Researcher: The target is the bacterial quinol monooxygenase YgiN: MIIVSGHLRVHPHDRDRFLELSRPAVSAARTTAGSHDFAVSADPVDDDRVNIYERWADRDTLEAFRGDGPSDDIAALIANAEIQEFTTVPSDARG

The starting minibinder is: SFSYEDLDEDGRELAEIFRRAFQRWAERIIAENPDPEEAERKIRELARQFNLMFRIFMSARLAEQARRAQQ

Backbone model:
Amino acid sequence: MIIVSGHLRVHPHDRDRFLELSRPAVSAARTTAGSHDFAVSADPVDDDRVNIYERWADRDTLEAFRGDGPSDDIAALIANAEIQEFTTVPSDARG
Amino acid sequence: SFSYEDLDEDGRELAEIFRRAFQRWAERIIAENPDPEEAERKIRELARQFNLMFRIFMSARLAEQARRAQQ
């Protein structure tokens, strides 16, 4: 049995839309053989937080669900955006 | 294969939500970690986790999009 427990932080203005757009992933996960639970939920305290809980029969079923997914093109898009934004945020802005 | 051009309007909107979320969270890591090497390490781990979630959510959207096109 594998448990995945974590969260995503989204922009607060995006959270409701993110939850709406996440429904196909939740439905697909819940109908997958070996999936025991898959939950994507708004956090009751933090308005930028989405809680994620997964429970799978074994690592093989979890890895099969995670699959190949989208191509590296989209992963590169996220990484490129991070590189640009990371270089523009002053590290001394923290106290 | 899957690319940004294959997404419908909702799929592109979800991709933008992920991009904004990653950027915002990375900025928070920088603010909370004065050591640049620690911040970079945590951001690299964050990127890995985001890529995994991004692949799962976007693949499910493409499958939904394809089912709608067949009906």

Modeller: All structures and outcomes here are computed predictions, not measurements.

Researcher: Is F2W/A21Q/F22K worth synthesizing for tighter binding?

Modeller: No, it is predicted to bind far worse. Binder Trp2 loses Phe2's hydrogen bond to target Ser71, and although Gln21 adds target Arg9, Lys22 gives up Phe22's packing on target Ile78 and Glu82. The whole binder shifts, so blame is hard to assign.

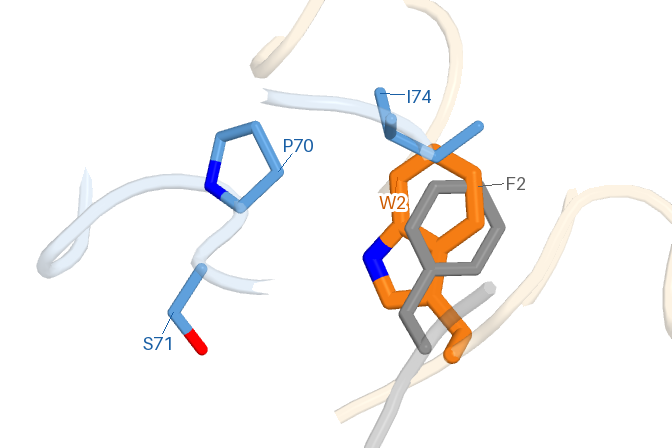
F2W beside target Pro70, Ser71 and Ile74, with the old side chain gray, the new one orange and target residues blue. Only one of the repeated predictions is pictured each time, with dashes for its possible hydrogen bonds; the description keeps to bonds found in a majority of the models.

Researcher: Claim: I17Y and the starting design bind about equally. True or false?

Modeller: False; the mutant is predicted to bind worse. In the binder's first helix, Tyr17 adds target Leu21, but binder Ala21 leaves target Val10 and binder Arg24 loses its salt bridge to target Asp48. The bulkier ring may displace its neighbours.

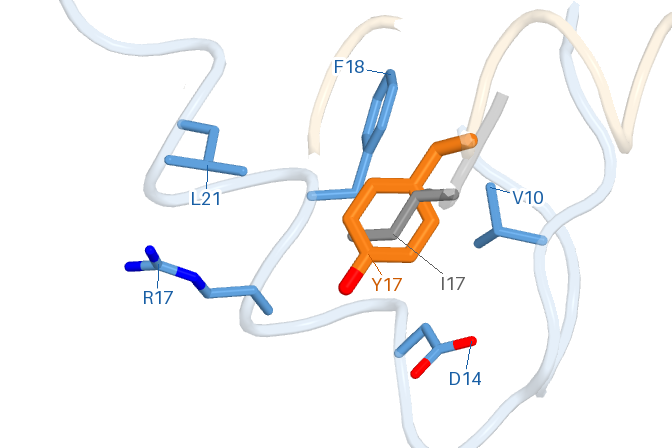
I17Y with target Val10, Asp14, Arg17, Phe18 and Leu21.

Researcher: Is R24Y/I56T/R61Y predicted to bind more strongly?

Modeller: Yes, and it becomes the current lead. Binder Tyr24 trades the Asp48 salt bridge for a hydrogen bond and spreads across target Arg9 through Pro12. On the binder's second helix, Thr56 hydrogen-bonds to target Arg66 and Tyr61 rests on target Pro24. Broader packing plausibly helps, though no substitution is tested alone.

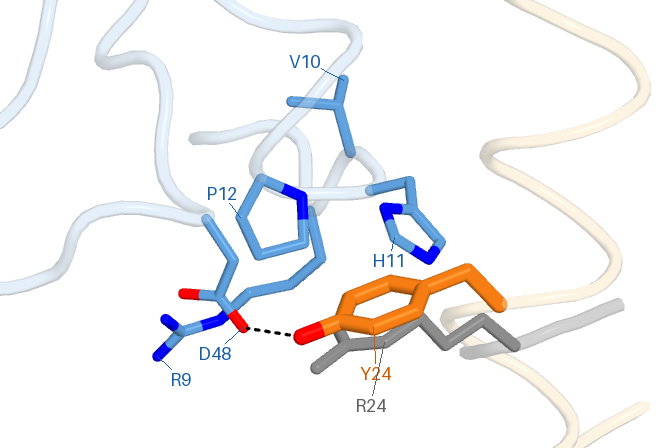
R24Y with target Arg9, Val10, His11, Pro12 and Asp48.

Researcher: Would Y4L/P36E/A60D be worth making?

Modeller: No, its predicted binding is weaker. Binder Leu4 adds target Leu77, but Glu36 loses Pro36's contact with target Arg94, and Asp60 loses Ala60's packing on target Ala25 and Phe65. A carboxylate probably suits that nonpolar patch poorly. Binder Phe2 also loses its hydrogen bonds to target Ser71.

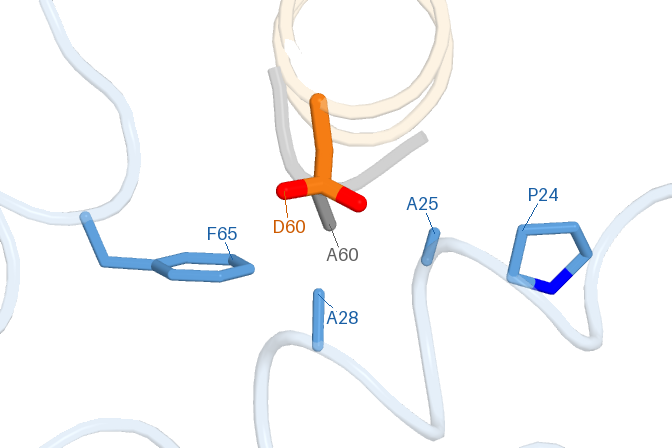
A60D with target Pro24, Ala25, Ala28 and Phe65.

Researcher: Claim: Y4F/F18A/L52I binds about as well as the current lead.

Modeller: False; predicted binding is far worse. Binder Phe4 still meets target Ile74, and position 52 stays marginal. Binder Ala18, however, cannot reach target Leu8 and Phe18 as the original ring does, making lost hydrophobic packing the likeliest cause.

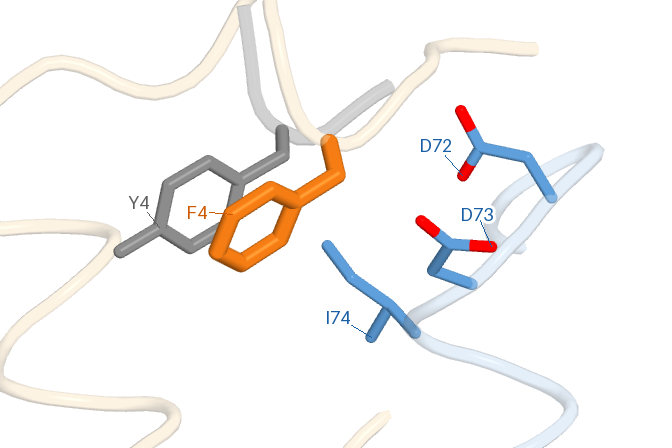
Y4F with target Asp72, Asp73 and Ile74.

Researcher: Does F18Y/R20E/Y24R bind more strongly in the predictions?

Modeller: No, far more weakly. Binder Tyr18 keeps its partners, but Glu20 turns a salt bridge with target Asp14 into a pairing of like charges. Binder Arg24 retains only target His11 from the tyrosine's broad footprint. Either loss could matter.

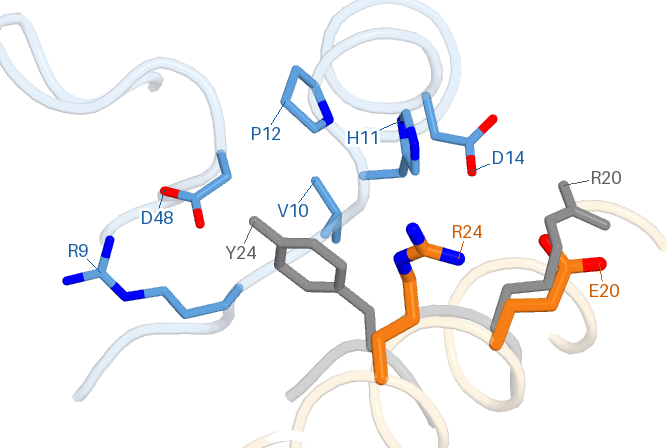
Y24R and R20E with target Arg9, Val10, His11, Pro12, Asp14 and Asp48.

Researcher: Is F50V/L52S/F54Q/Y61E worth synthesizing?

Modeller: Probably not; predicted binding is about unchanged. Binder Val50 and Glu61 only graze target Leu8 and Pro24 respectively, and Ser52 remains marginal. Binder Gln54 keeps target Pro70 but loses Ile74 and Ile78. The contacts don't explain why shedding so much packing costs so little.

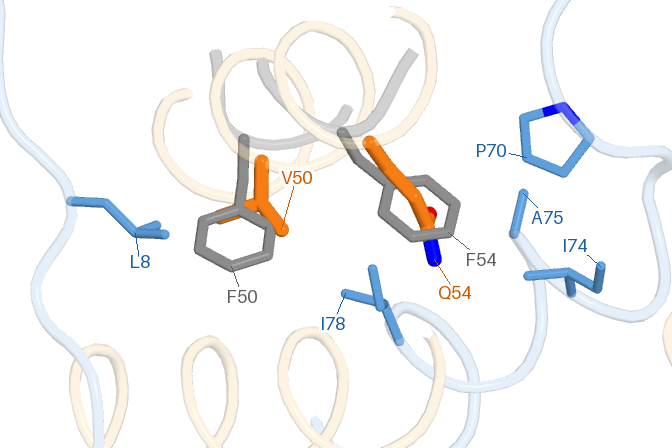
F54Q and F50V with target Leu8, Pro70, Ile74, Ala75 and Ile78.

Researcher: True or false: E13W/R44L/A60V and the current lead bind about equally.

Modeller: False; the mutant is modelled as far weaker. Binder Trp13 loses Glu13's salt bridge to target Arg17, and binder Asp10 loses its own. Position 44 has no lasting contact either way. Binder Val60 keeps alanine's partners, though its branching may crowd them.

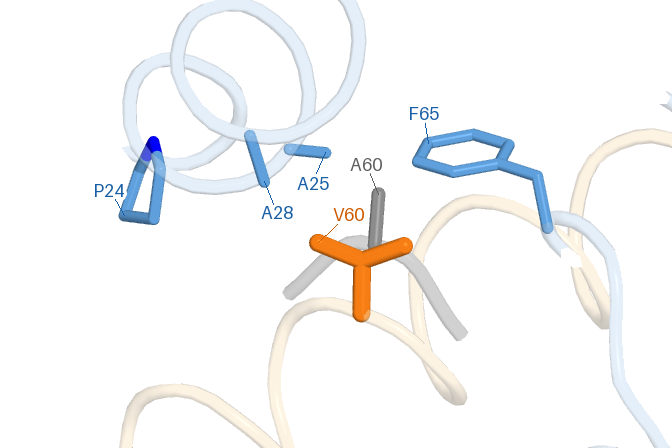
A60V with target Pro24, Ala25, Ala28 and Phe65.

Researcher: Is A60G predicted to bind more strongly?

Modeller: Yes, and it becomes the current lead. Binder Gly60 only brushes target Ala25 and Phe65, where alanine packs, while binder Arg55 gains contact with target Arg66. Glycine usually destabilizes helices, but removing the methyl may let this one settle closer.

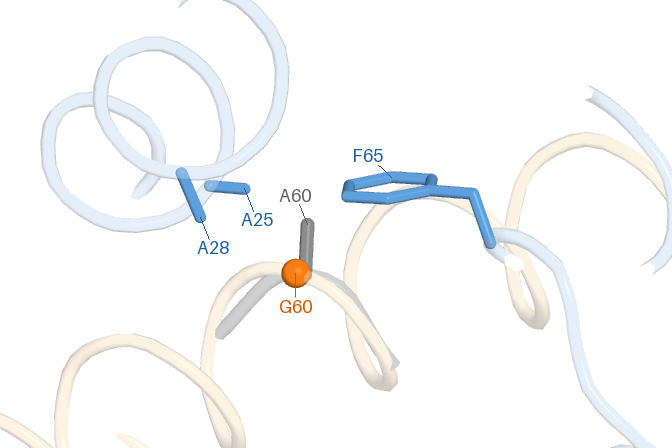
A60G with target Ala25, Ala28 and Phe65.

Researcher: Is I17L worth making?

Modeller: Probably not; binding is predicted to stay similar. Binder Leu17 meets target Asp14, Arg17 and Phe18 just as isoleucine does. Unlike tyrosine, it keeps the same size and nonpolar character, which may be why it fits.

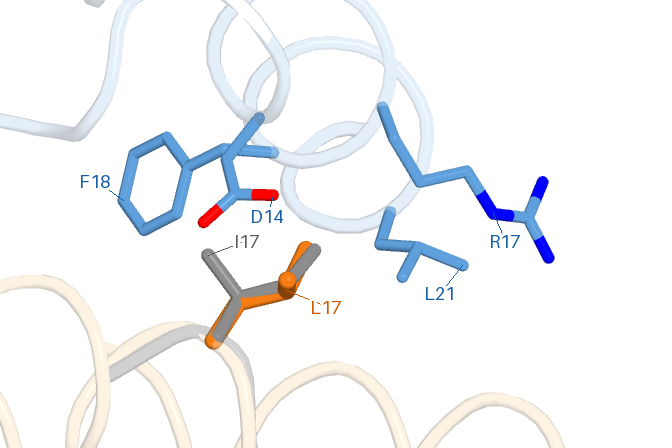
I17L with target Asp14, Arg17, Phe18 and Leu21.

Researcher: Claim: F2K/Q23Y/F57S binds about as well as the current lead.

Modeller: False; it is expected to bind far worse. Binder Lys2 loses the ring's packing on target Gly69, Pro70 and Ile74, and Tyr23 loses Gln23's hydrogen bond to target Glu82. Binder Ser57 vacates Phe57's site among target Phe18, Ser22, Phe38, Val40 and Ile52, probably leaving a costly cavity.

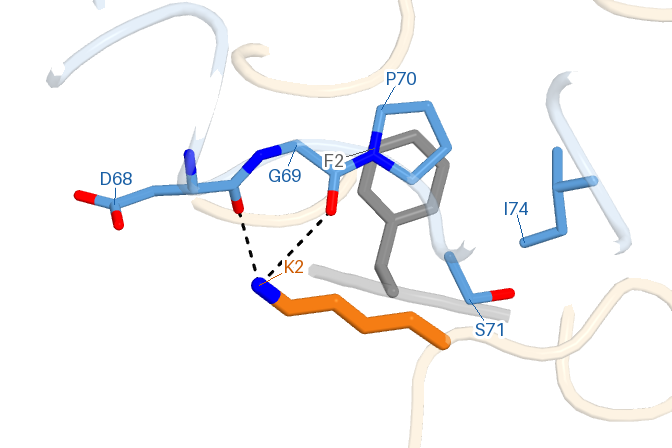
F2K with target Asp68, Gly69, Pro70, Ser71 and Ile74.

Researcher: Is stronger binding predicted for A15I/R28K/I30T/E40Q?

Modeller: No, it appears comparable. Binder Lys28 preserves the salt bridge to target Asp48, and Gln40 stays peripheral. Binder Ile15 gains target Ile74 while Thr30 loosens from target Phe86, changes that may offset each other.

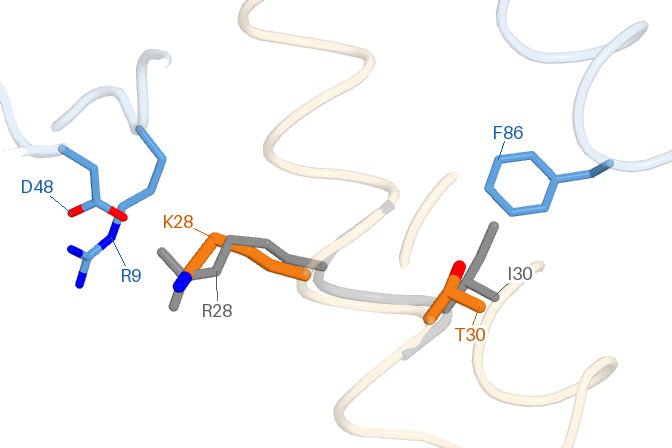
R28K and I30T with target Arg9, Asp48 and Phe86.

Researcher: Is F2W/W25M/E45Q/N51M worth synthesizing?

Modeller: Yes, it is predicted to bind better and becomes the current lead. Binder Trp2 keeps the packing around target Pro70 and a backbone hydrogen bond to Ser71, and Met51 newly packs on that proline. Binder Met25 drops target His7 but keeps Leu8 and Arg9, perhaps making room for binder Ala21, which now reaches Leu8. Binder Gln45 makes no lasting contact. Credit can't be divided, but F2W, also in the first mutant, is evidently tolerated here.

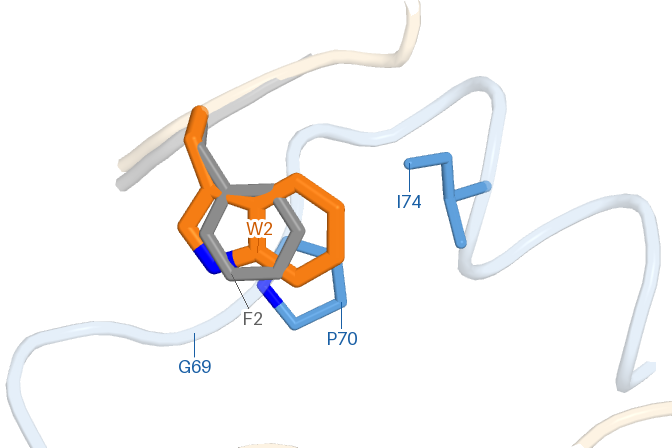
F2W with target Gly69, Pro70 and Ile74.

Researcher: Claim: F22L and the current lead bind about equally.

Modeller: True, according to the prediction. Binder Leu22 packs on target Glu82 as phenylalanine does, so a ring seems unnecessary there.

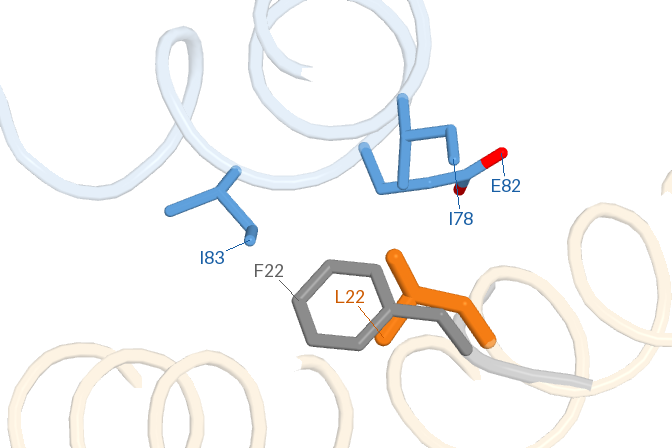
F22L with target Ile78, Glu82 and Ile83.

Researcher: Is W2L/I17M/Y24R/G60Q predicted to bind more strongly?

Modeller: No, far more weakly. Binder Leu2 loses tryptophan's packing on target Gly69, Pro70 and Ile74. Yet binder Met17 adds target Leu21, Arg24 forms a salt bridge with target Asp48, and Gln60 hydrogen-bonds to target Phe65's backbone. The missing ring or renewed bulk at 60 may outweigh these gains.

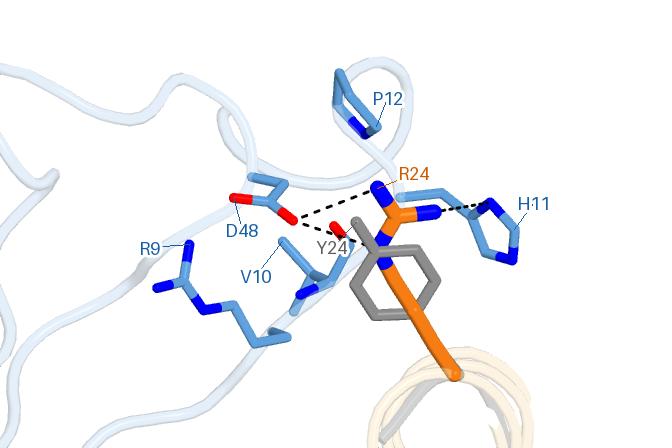
Y24R with target Arg9, Val10, His11, Pro12 and Asp48.

Researcher: Is M53L worth making?

Modeller: Probably not; predicted binding is about the same. Binder Leu53 keeps target Ile52 and loses Leu8, which other binder residues may cover well enough.

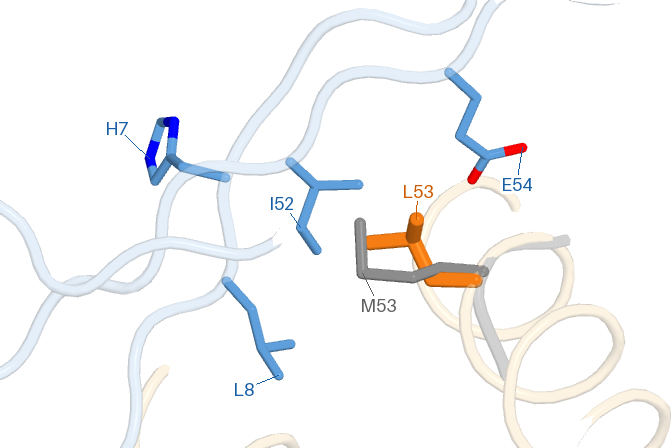
M53L with target His7, Leu8, Ile52 and Glu54.

Researcher: Which design is best overall, and what does this target want?

Modeller: The best, predicted to bind far better than the start, combines R24Y/I56T/R61Y, A60G and F2W/W25M/E45Q/N51M: SWSYEDLDEDGRELAEIFRRAFQYMAERIIAENPDPEEAERKIRQLARQFMLMFRTFMSGYLAEQARRAQQ

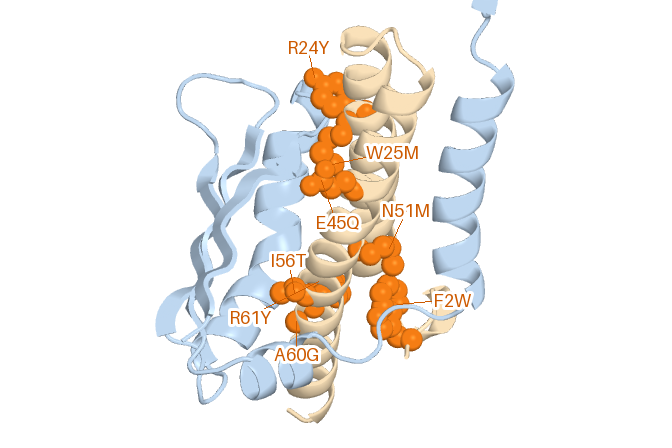
The final complex, with the target pale blue, the binder pale orange and side chains that differ from the start as orange spheres.

The predictions favor aromatic binder residues at 2 against target Pro70 and Ile74, at 18 against target Leu8 and Phe18, and at 57 among target Phe38, Val40 and Ile52. They favor tyrosine at binder 24, along the target's Val10 and His11 loop, and complementary charges: binder Asp10 and Glu13 for target Arg17, binder Arg20 for target Asp14, and arginine or lysine at binder 28 for target Asp48. These preferences are inferred from combined substitutions.

Single substitutions support glycine at binder 60 and isoleucine or leucine at 17, while leucine serves equally at 22 and 53. The predictions argue against tyrosine at 17 and, less directly, against bulk or charge at 60, an acid at 20, and removing the rings at 2, 18, 24 or 57.